# Redesigning a helical minibinder against a class IV adenylate cyclase

The binder covers a mixed surface on a class IV adenylate cyclase from Euryarchaeota. Hydrophobic side chains from strands and a helix lie beside loops rich in charged residues, and the binder's 70 residues form two helices that rest across them. Every structure and outcome described here is a computational prediction, and none comes from an assay.

Target sequence: MQLGSESQDGDRMVEIEAKLRGHPNLRRVIERLGGKSLGVVDQEDIYLFHPRIEMKDCALRVRIECSNNCKSVKLCYKGPRLTIGMVKQREEIEVHVDDLDKLLSIFRNLGFEVVATVKKKREIFSLGKVEIHLDDVEELGMFLEIEGNSRSEIEKVISELGLSEKEVERRTYLEMLLGG

Starting binder sequence: RRARRARRRALREEGREIRRLMLQLAAIYAILTSSGLSPGERARYEARLAILWAQFRVVVRRYQRRRYGR

In silico complex, binder last:
Amino acid sequence: MQLGSESQDGDRMVEIEAKLRGHPNLRRVIERLGGKSLGVVDQEDIYLFHPRIEMKDCALRVRIECSNNCKSVKLCYKGPRLTIGMVKQREEIEVHVDDLDKLLSIFRNLGFEVVATVKKKREIFSLGKVEIHLDDVEELGMFLEIEGNSRSEIEKVISELGLSEKEVERRTYLEMLLGG
Amino acid sequence: RRARRARRRALREEGREIRRLMLQLAAIYAILTSSGLSPGERARYEARLAILWAQFRVVVRRYQRRRYGR
Repeated sequence: MQLGSESQDGDRMVEIEAKLRGHPNLRRVIERLGGKSLGVVDQEDIYLFHPRIEMKDCALRVRIECSNNCKSVKLCYKGPRLTIGMVKQREEIEVHVDDLDKLLSIFRNLGFEVVATVKKKREIFSLGKVEIHLDDVEELGMFLEIEGNSRSEIEKVISELGLSEKEVERRTYLEMLLGG
Repeated sequence: RRARRARRRALREEGREIRRLMLQLAAIYAILTSSGLSPGERARYEARLAILWAQFRVVVRRYQRRRYGR
């Protein structure tokens, strides 16, 4: 079930999450621990950059998300990363946009460039108080993202999945795609 | 087979250059937004920013053509 406050346009929040290298068998492990699939989405994340805006360790992203016959477009700002143990925190501001072409045209006319696009198929699971994303990322492979309200909840789930610091991936998908 | 390997290598090289240029651009921007620049210093850093930005746009557009056919 979606969190109501997180789906609202203009909401500002701090995301706490961990990213780990994954493999196909993790789906079965998630289900055995009681994880429930909330569905599968296709995501196309278009990343934008401008040389005269403070973009150090920040991201500006246009997300096109498709599930069944539903399509949504969201503009998202992600703030600088703060790493604590196996998790990272980032400010996130997200808003729905109803016209992708006009949105991209606005940014192009303001001098932004599209850096790259990250495409993935994401299955979303609910497990207790965390949300688990099992991602199949084009050209990068399988990854797991765990989002929650606290570092301890997320690290407990990592352990229950049979994973550890060895599987933690600290790079963003964009960094991996660009050879990082 | 060999074409695919060459393509992947070129994409990795272009990706690294994009990241390097983004870091350089961010550094120049930080200087331009600091206090204490003379008009001459500002002009020199503006010129460097313009050069790096032009290089960035070339590499990014080449990368996009190679990766996405655009």

Each variant is made from, and compared with, the working design, meaning the best design up to that point.

## 1. G15A and F56H

Against the target, the G15A/F56H variant is predicted to perform far worse than the working design. Binder Gly15 only grazes target Leu178, while binder Phe56 packs against target Phe49 and Glu113. The variant has no reliable modelled placement. A polar histidine may be a poor partner for Phe49, although the added methyl at position 15 could also contribute.

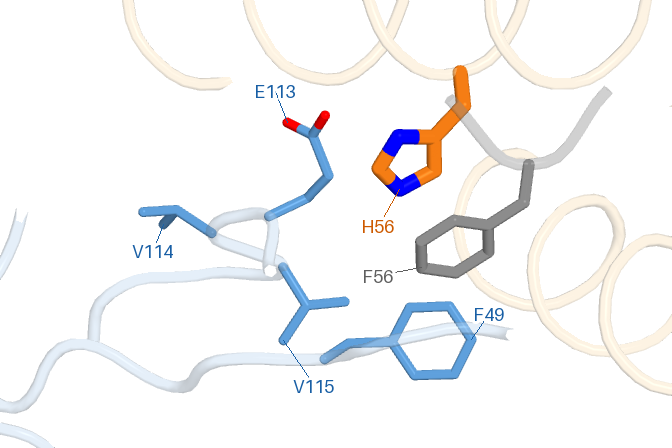
F56H near target Phe49, Glu113 and Val115, with the old side chain gray, the new one orange and target residues blue. Dashes in these pictures mark polar contacts in a single prediction; the discussion ignores those that don't recur across predictions.

## 2. R19I, R67L and Y68T

In terms of predicted binding, R19I, R67L and Y68T make the binder far inferior, and it cannot be docked with confidence. Before the edits, binder Arg19 lies against target Leu178 and Gly180, binder Arg67 forms a salt bridge with target Glu139, and binder Tyr68 hydrogen-bonds to the backbone of target Thr117. Leucine cannot replace that salt bridge, but the three effects are inseparable here.

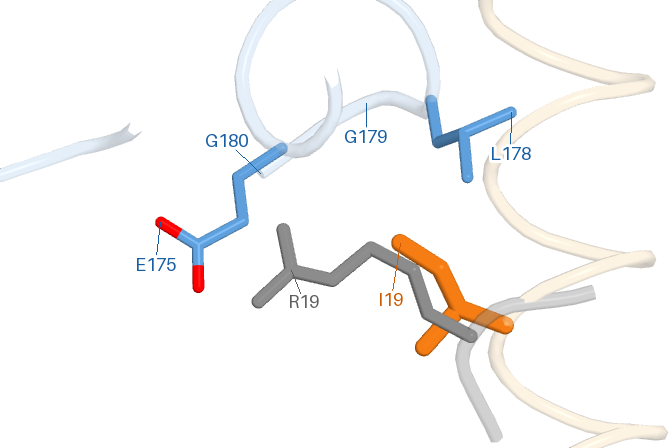
R19I near target Leu178, Gly179 and Gly180.

## 3. E13R and R19L

E13R and R19L are predicted to render the binder more potent. Binder position 13 makes no lasting contact with either side chain. Binder Leu19 keeps the contact with target Leu178 and gives up Gly180, while binder Ala26 now meets target Lys56. Leucine plausibly suits a hydrophobic neighbor and favors a helix, though neither edit is tested alone. Both are carried forward.

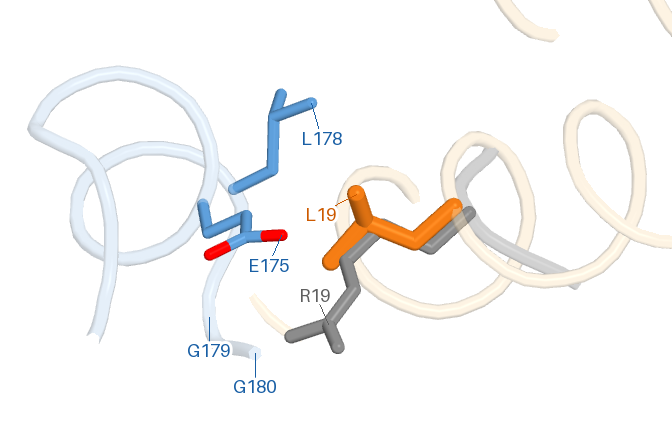
R19L near target Glu175, Leu178 and Gly180.

## 4. Y29L and Y63L

Once Y29L and Y63L are introduced, the design is expected to be a much weaker binder, with no well-defined complex. Binder Tyr29 had covered target Arg52, Ile53 and Glu54, and binder Tyr63 had rested on target Leu178. Leucine is shorter and lacks a flat ring, so it may leave either site underfilled.

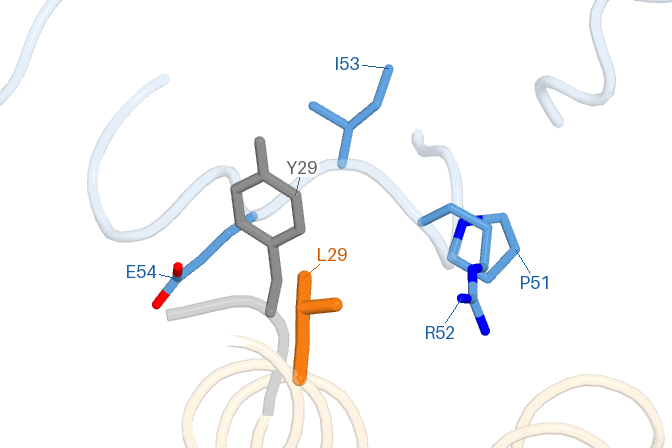
Y29L near target Arg52, Ile53 and Glu54.

## 5. E14D, M22Y and Y68R

The E14D/M22Y/Y68R variant is modelled to bind far less tightly, and its position on the target is uncertain. Binder Glu14 has no steady contact to lose, but Y68R removes the tyrosine bonded to the backbone of target Thr117. Binder Met22 fits against target Phe49 and Val115, where a rigid ring may be harder to accommodate than a flexible chain.

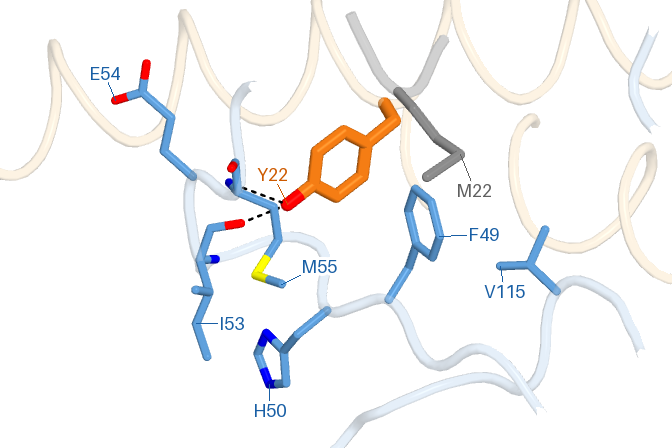
M22Y near target Phe49, Met55 and Val115.

## 6. L49W and F56G

Against the target, the L49W/F56G variant is predicted to fare much worse, yielding no convincing complex. Tryptophan adds bulk where binder Leu49 meets target Arg52. Glycine removes the ring that binder Phe56 sets against target Phe49 and Glu113, and it also tends to destabilize helices. Either edit could account for the loss.

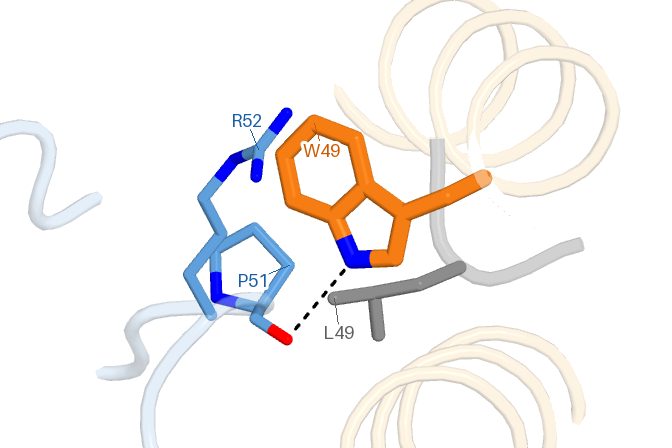
L49W near target Pro51 and Arg52.

## 7. L19I, M22L and R57K

For predicted binding, L19I, M22L and R57K leave the binder far inferior to the working design. Binder Ile19 still touches target Leu178, but binder Leu22 reaches only target Phe49, losing Val115. Binder Lys57 packs on target Glu113 without arginine's salt bridge, and binder Ala26 parts from target Lys56. Even chemically conservative edits can thin an interface.

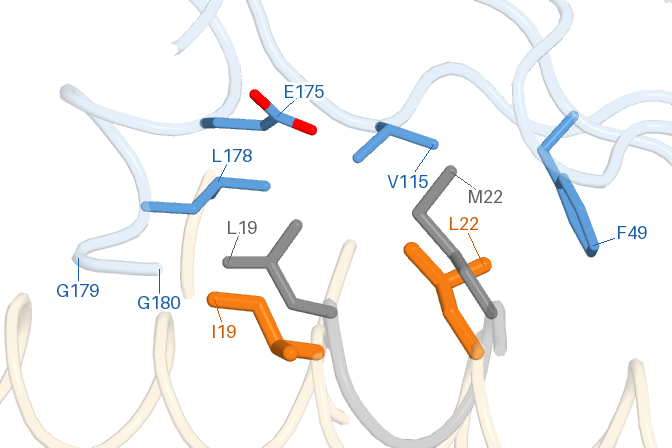
L19I and M22L near target Phe49, Val115 and Leu178.

## 8. A26L and R57K

A26L and R57K are expected to make the binder more potent. Binder Ala26 touches only target Lys56, whereas Leu26 also reaches Phe49 and Met55. Binder Tyr29 gains a hydrogen bond to the backbone of target Glu54. Since binder Lys57 again lacks the salt bridge to target Glu113, the added hydrophobic packing is the likelier source of the gain. Both edits join the working design.

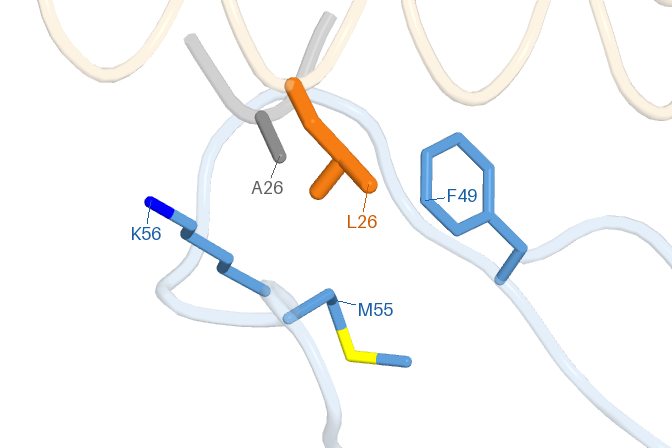
A26L near target Phe49, Met55 and Lys56.

## 9. R16H and R70N

With R16H and R70N introduced, the design becomes a weaker binder in the model. Binder His16 preserves the backbone hydrogen bond to target Leu178 and adds packing and a hydrogen bond with Gly179. Binder Tyr68 gains target Lys119, while binder Asn70 loses only arginine's faint touch on target Glu44. These contacts do not explain the decline.

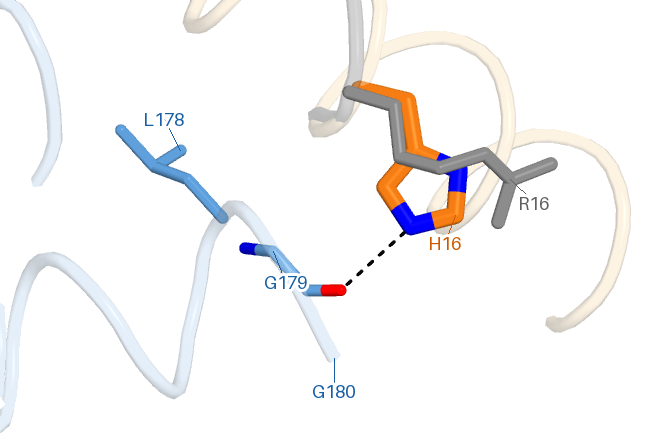
R16H near target Leu178, Gly179 and Gly180.

## 10. M22F, L25V and R61K

The complex with the M22F/L25V/R61K variant is predicted to be much looser, with no dependable geometry. Binder Met22 and Leu25 both pack on target Phe49, and Leu25 also meets Pro51. Phenylalanine may crowd this patch, while valine is shorter and less suited to a helix. R61K also alters the binder's salt-bridge partner for target Glu113, so the cause remains open.

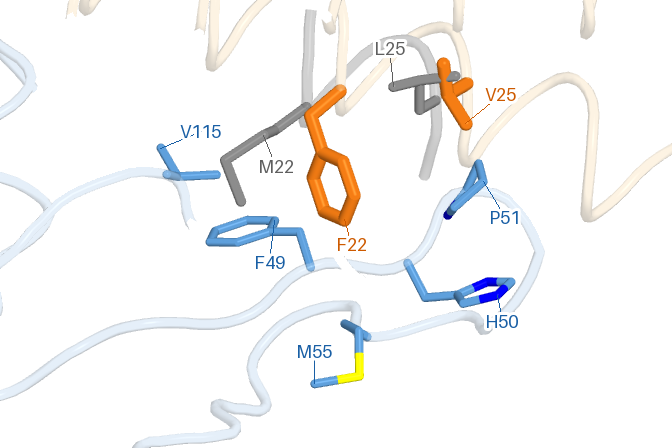
M22F and L25V near target Phe49, Pro51 and Val115.

## 11. R8A and M22L

Against the target, the R8A/M22L variant performs far worse in the prediction and finds no clear placement. Binder Arg8 makes no steady contact, so suspicion falls on the loss of binder Met22 beside target Phe49. As in variant 7, branched leucine may fail to reproduce methionine's reach, though it is never tested alone.

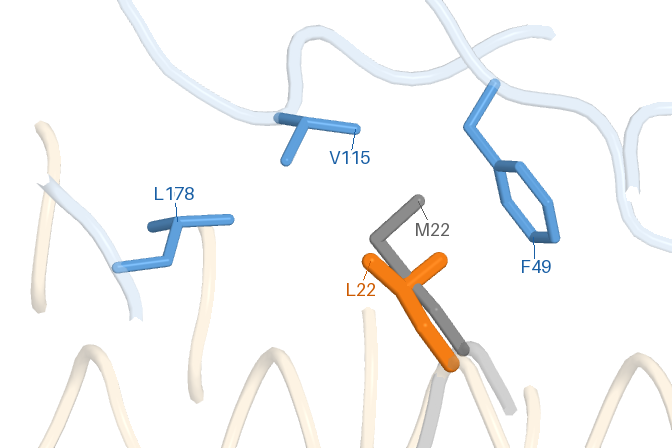
M22L near target Phe49, Val115 and Leu178.

## 12. R4E, E14D and Y29S

In computed binding, R4E, E14D and Y29S make the binder markedly inferior. Binder positions 4 and 14 stay clear of the target. Binder Ser29 merely brushes target Pro51, Arg52 and Ile53, losing tyrosine's packing and its hydrogen bond to Glu54. Farther away, binder Gln64 and Tyr68 lose contacts with target Val115 and Thr117. The large ring may therefore help seat the whole binder.

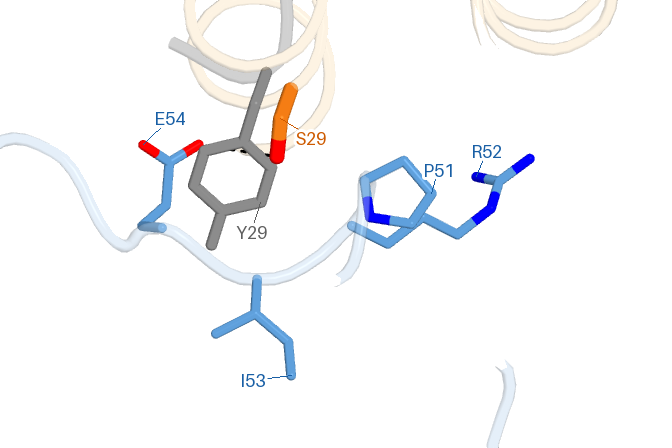
Y29S near target Pro51, Arg52, Ile53 and Glu54.

## 13. T33K, V60A and Y63F

T33K, V60A and Y63F render the binder more potent, according to the prediction. Binder position 33 remains off the interface, and position 60 still only skims the target. Binder Phe63 extends tyrosine's contact with target Leu178 to Ala116 and Leu177. Binder Phe56, Arg61 and Gln64 gain packing on target Val115, Glu113 and Ala116 respectively, although Gln64 loses its hydrogen bond to Val115.

Removing the hydroxyl may let the ring settle into this hydrophobic patch, and the smaller Ala60 may allow a closer approach. The credit cannot be divided, and all three edits are kept.

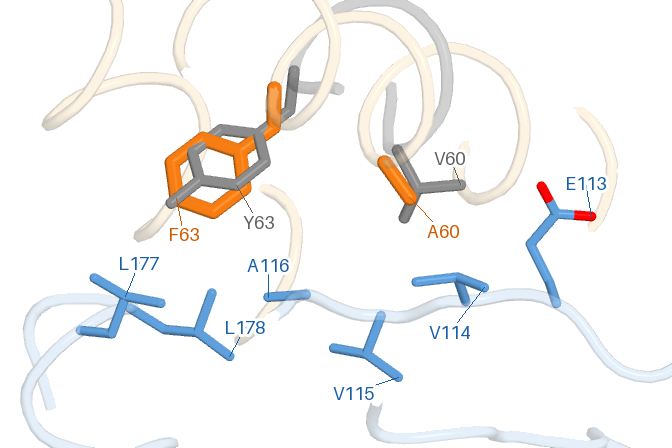
Y63F and V60A near target Val115, Ala116, Leu177 and Leu178.

## 14. R61E and Y68T

Once R61E and Y68T are introduced, predicted binding is neither appreciably tighter nor weaker. Binder Glu61 loses arginine's salt bridge and packing with target Glu113, from which binder Phe56 also separates. Binder Thr68 no longer reaches target Thr117 or Lys119. These contacts seem dispensable in this background, but the working design stays unchanged.

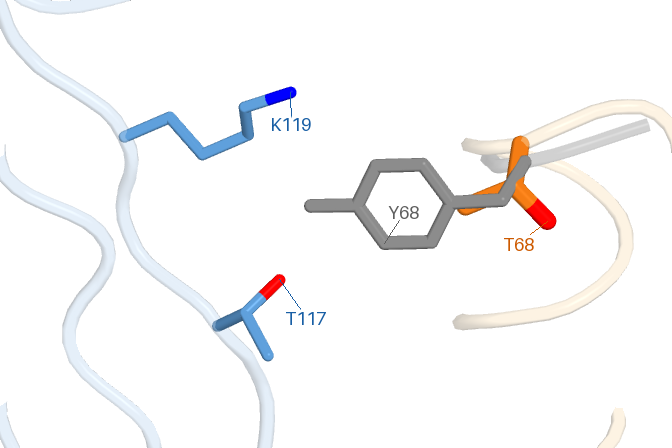
Y68T near target Thr117 and Lys119.

## 15. L26G and R67H

The L26G/R67H variant is expected to bind the target far less tightly. Binder Gly26 loses all packing on target Phe49, Met55 and Lys56. Binder His67 touches target Glu139 but lacks arginine's salt bridge, its hydrogen bond to the Thr117 backbone and its packing on Leu177. Binder Tyr29 shifts its hydrogen bond from target Glu54 to Arg52. New salt bridges from binder Arg7 and Arg70 to target Glu139 and Glu44, respectively, apparently fail to compensate.

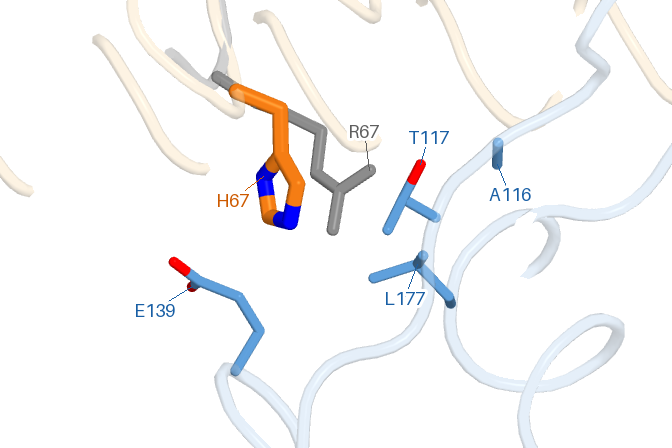
R67H near target Thr117, Glu139 and Leu177.

## The resulting design

Variant 13 is the best overall, with a confidently modelled interface and much better predicted binding than the starting design. It carries E13R, R19L, A26L, T33K, R57K, V60A and Y63F.

Final binder sequence: RRARRARRRALRREGREILRLMLQLLAIYAILKSSGLSPGERARYEARLAILWAQFKVVARRFQRRRYGR

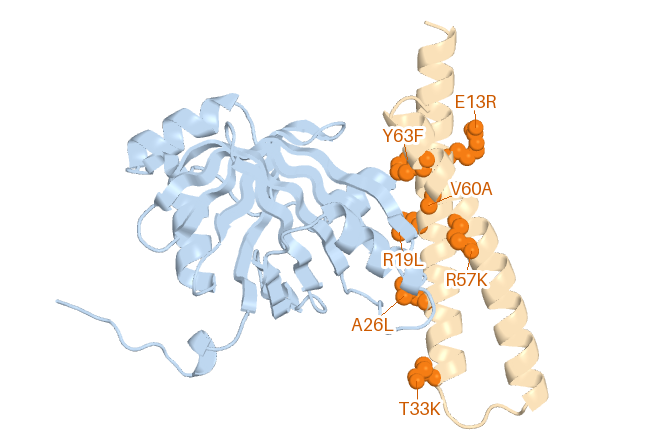
The whole final complex, with the target pale blue, the binder pale orange and side chains that differ from the start shown as orange spheres.

## What this target wants from a binder

The predictions favor close hydrophobic packing around target Phe49, supplied by binder Met22, Leu25, Leu26, Trp53 and Phe56. Flexible methionine appears best suited to position 22, since every variant with leucine or an aromatic ring there is predicted to bind far worse. At a second patch, around target Ala116, Leu177 and Leu178, they favor the nonpolar ring of binder Phe63, with binder Ile18 also covering Leu178.

At the margins, the favored design keeps binder Tyr29 along the target loop from Arg52 to Glu54, and a long, positive Arg67 reaching target Glu139 and the Thr117 backbone. Binder salt bridges to target Glu113 and the ring at binder position 68 seem more negotiable.

The predictions argue against shrinking binder residues 26, 29 or 56, and against isoleucine at 19. Because all edits come in combinations, these preferences for single positions remain inferences.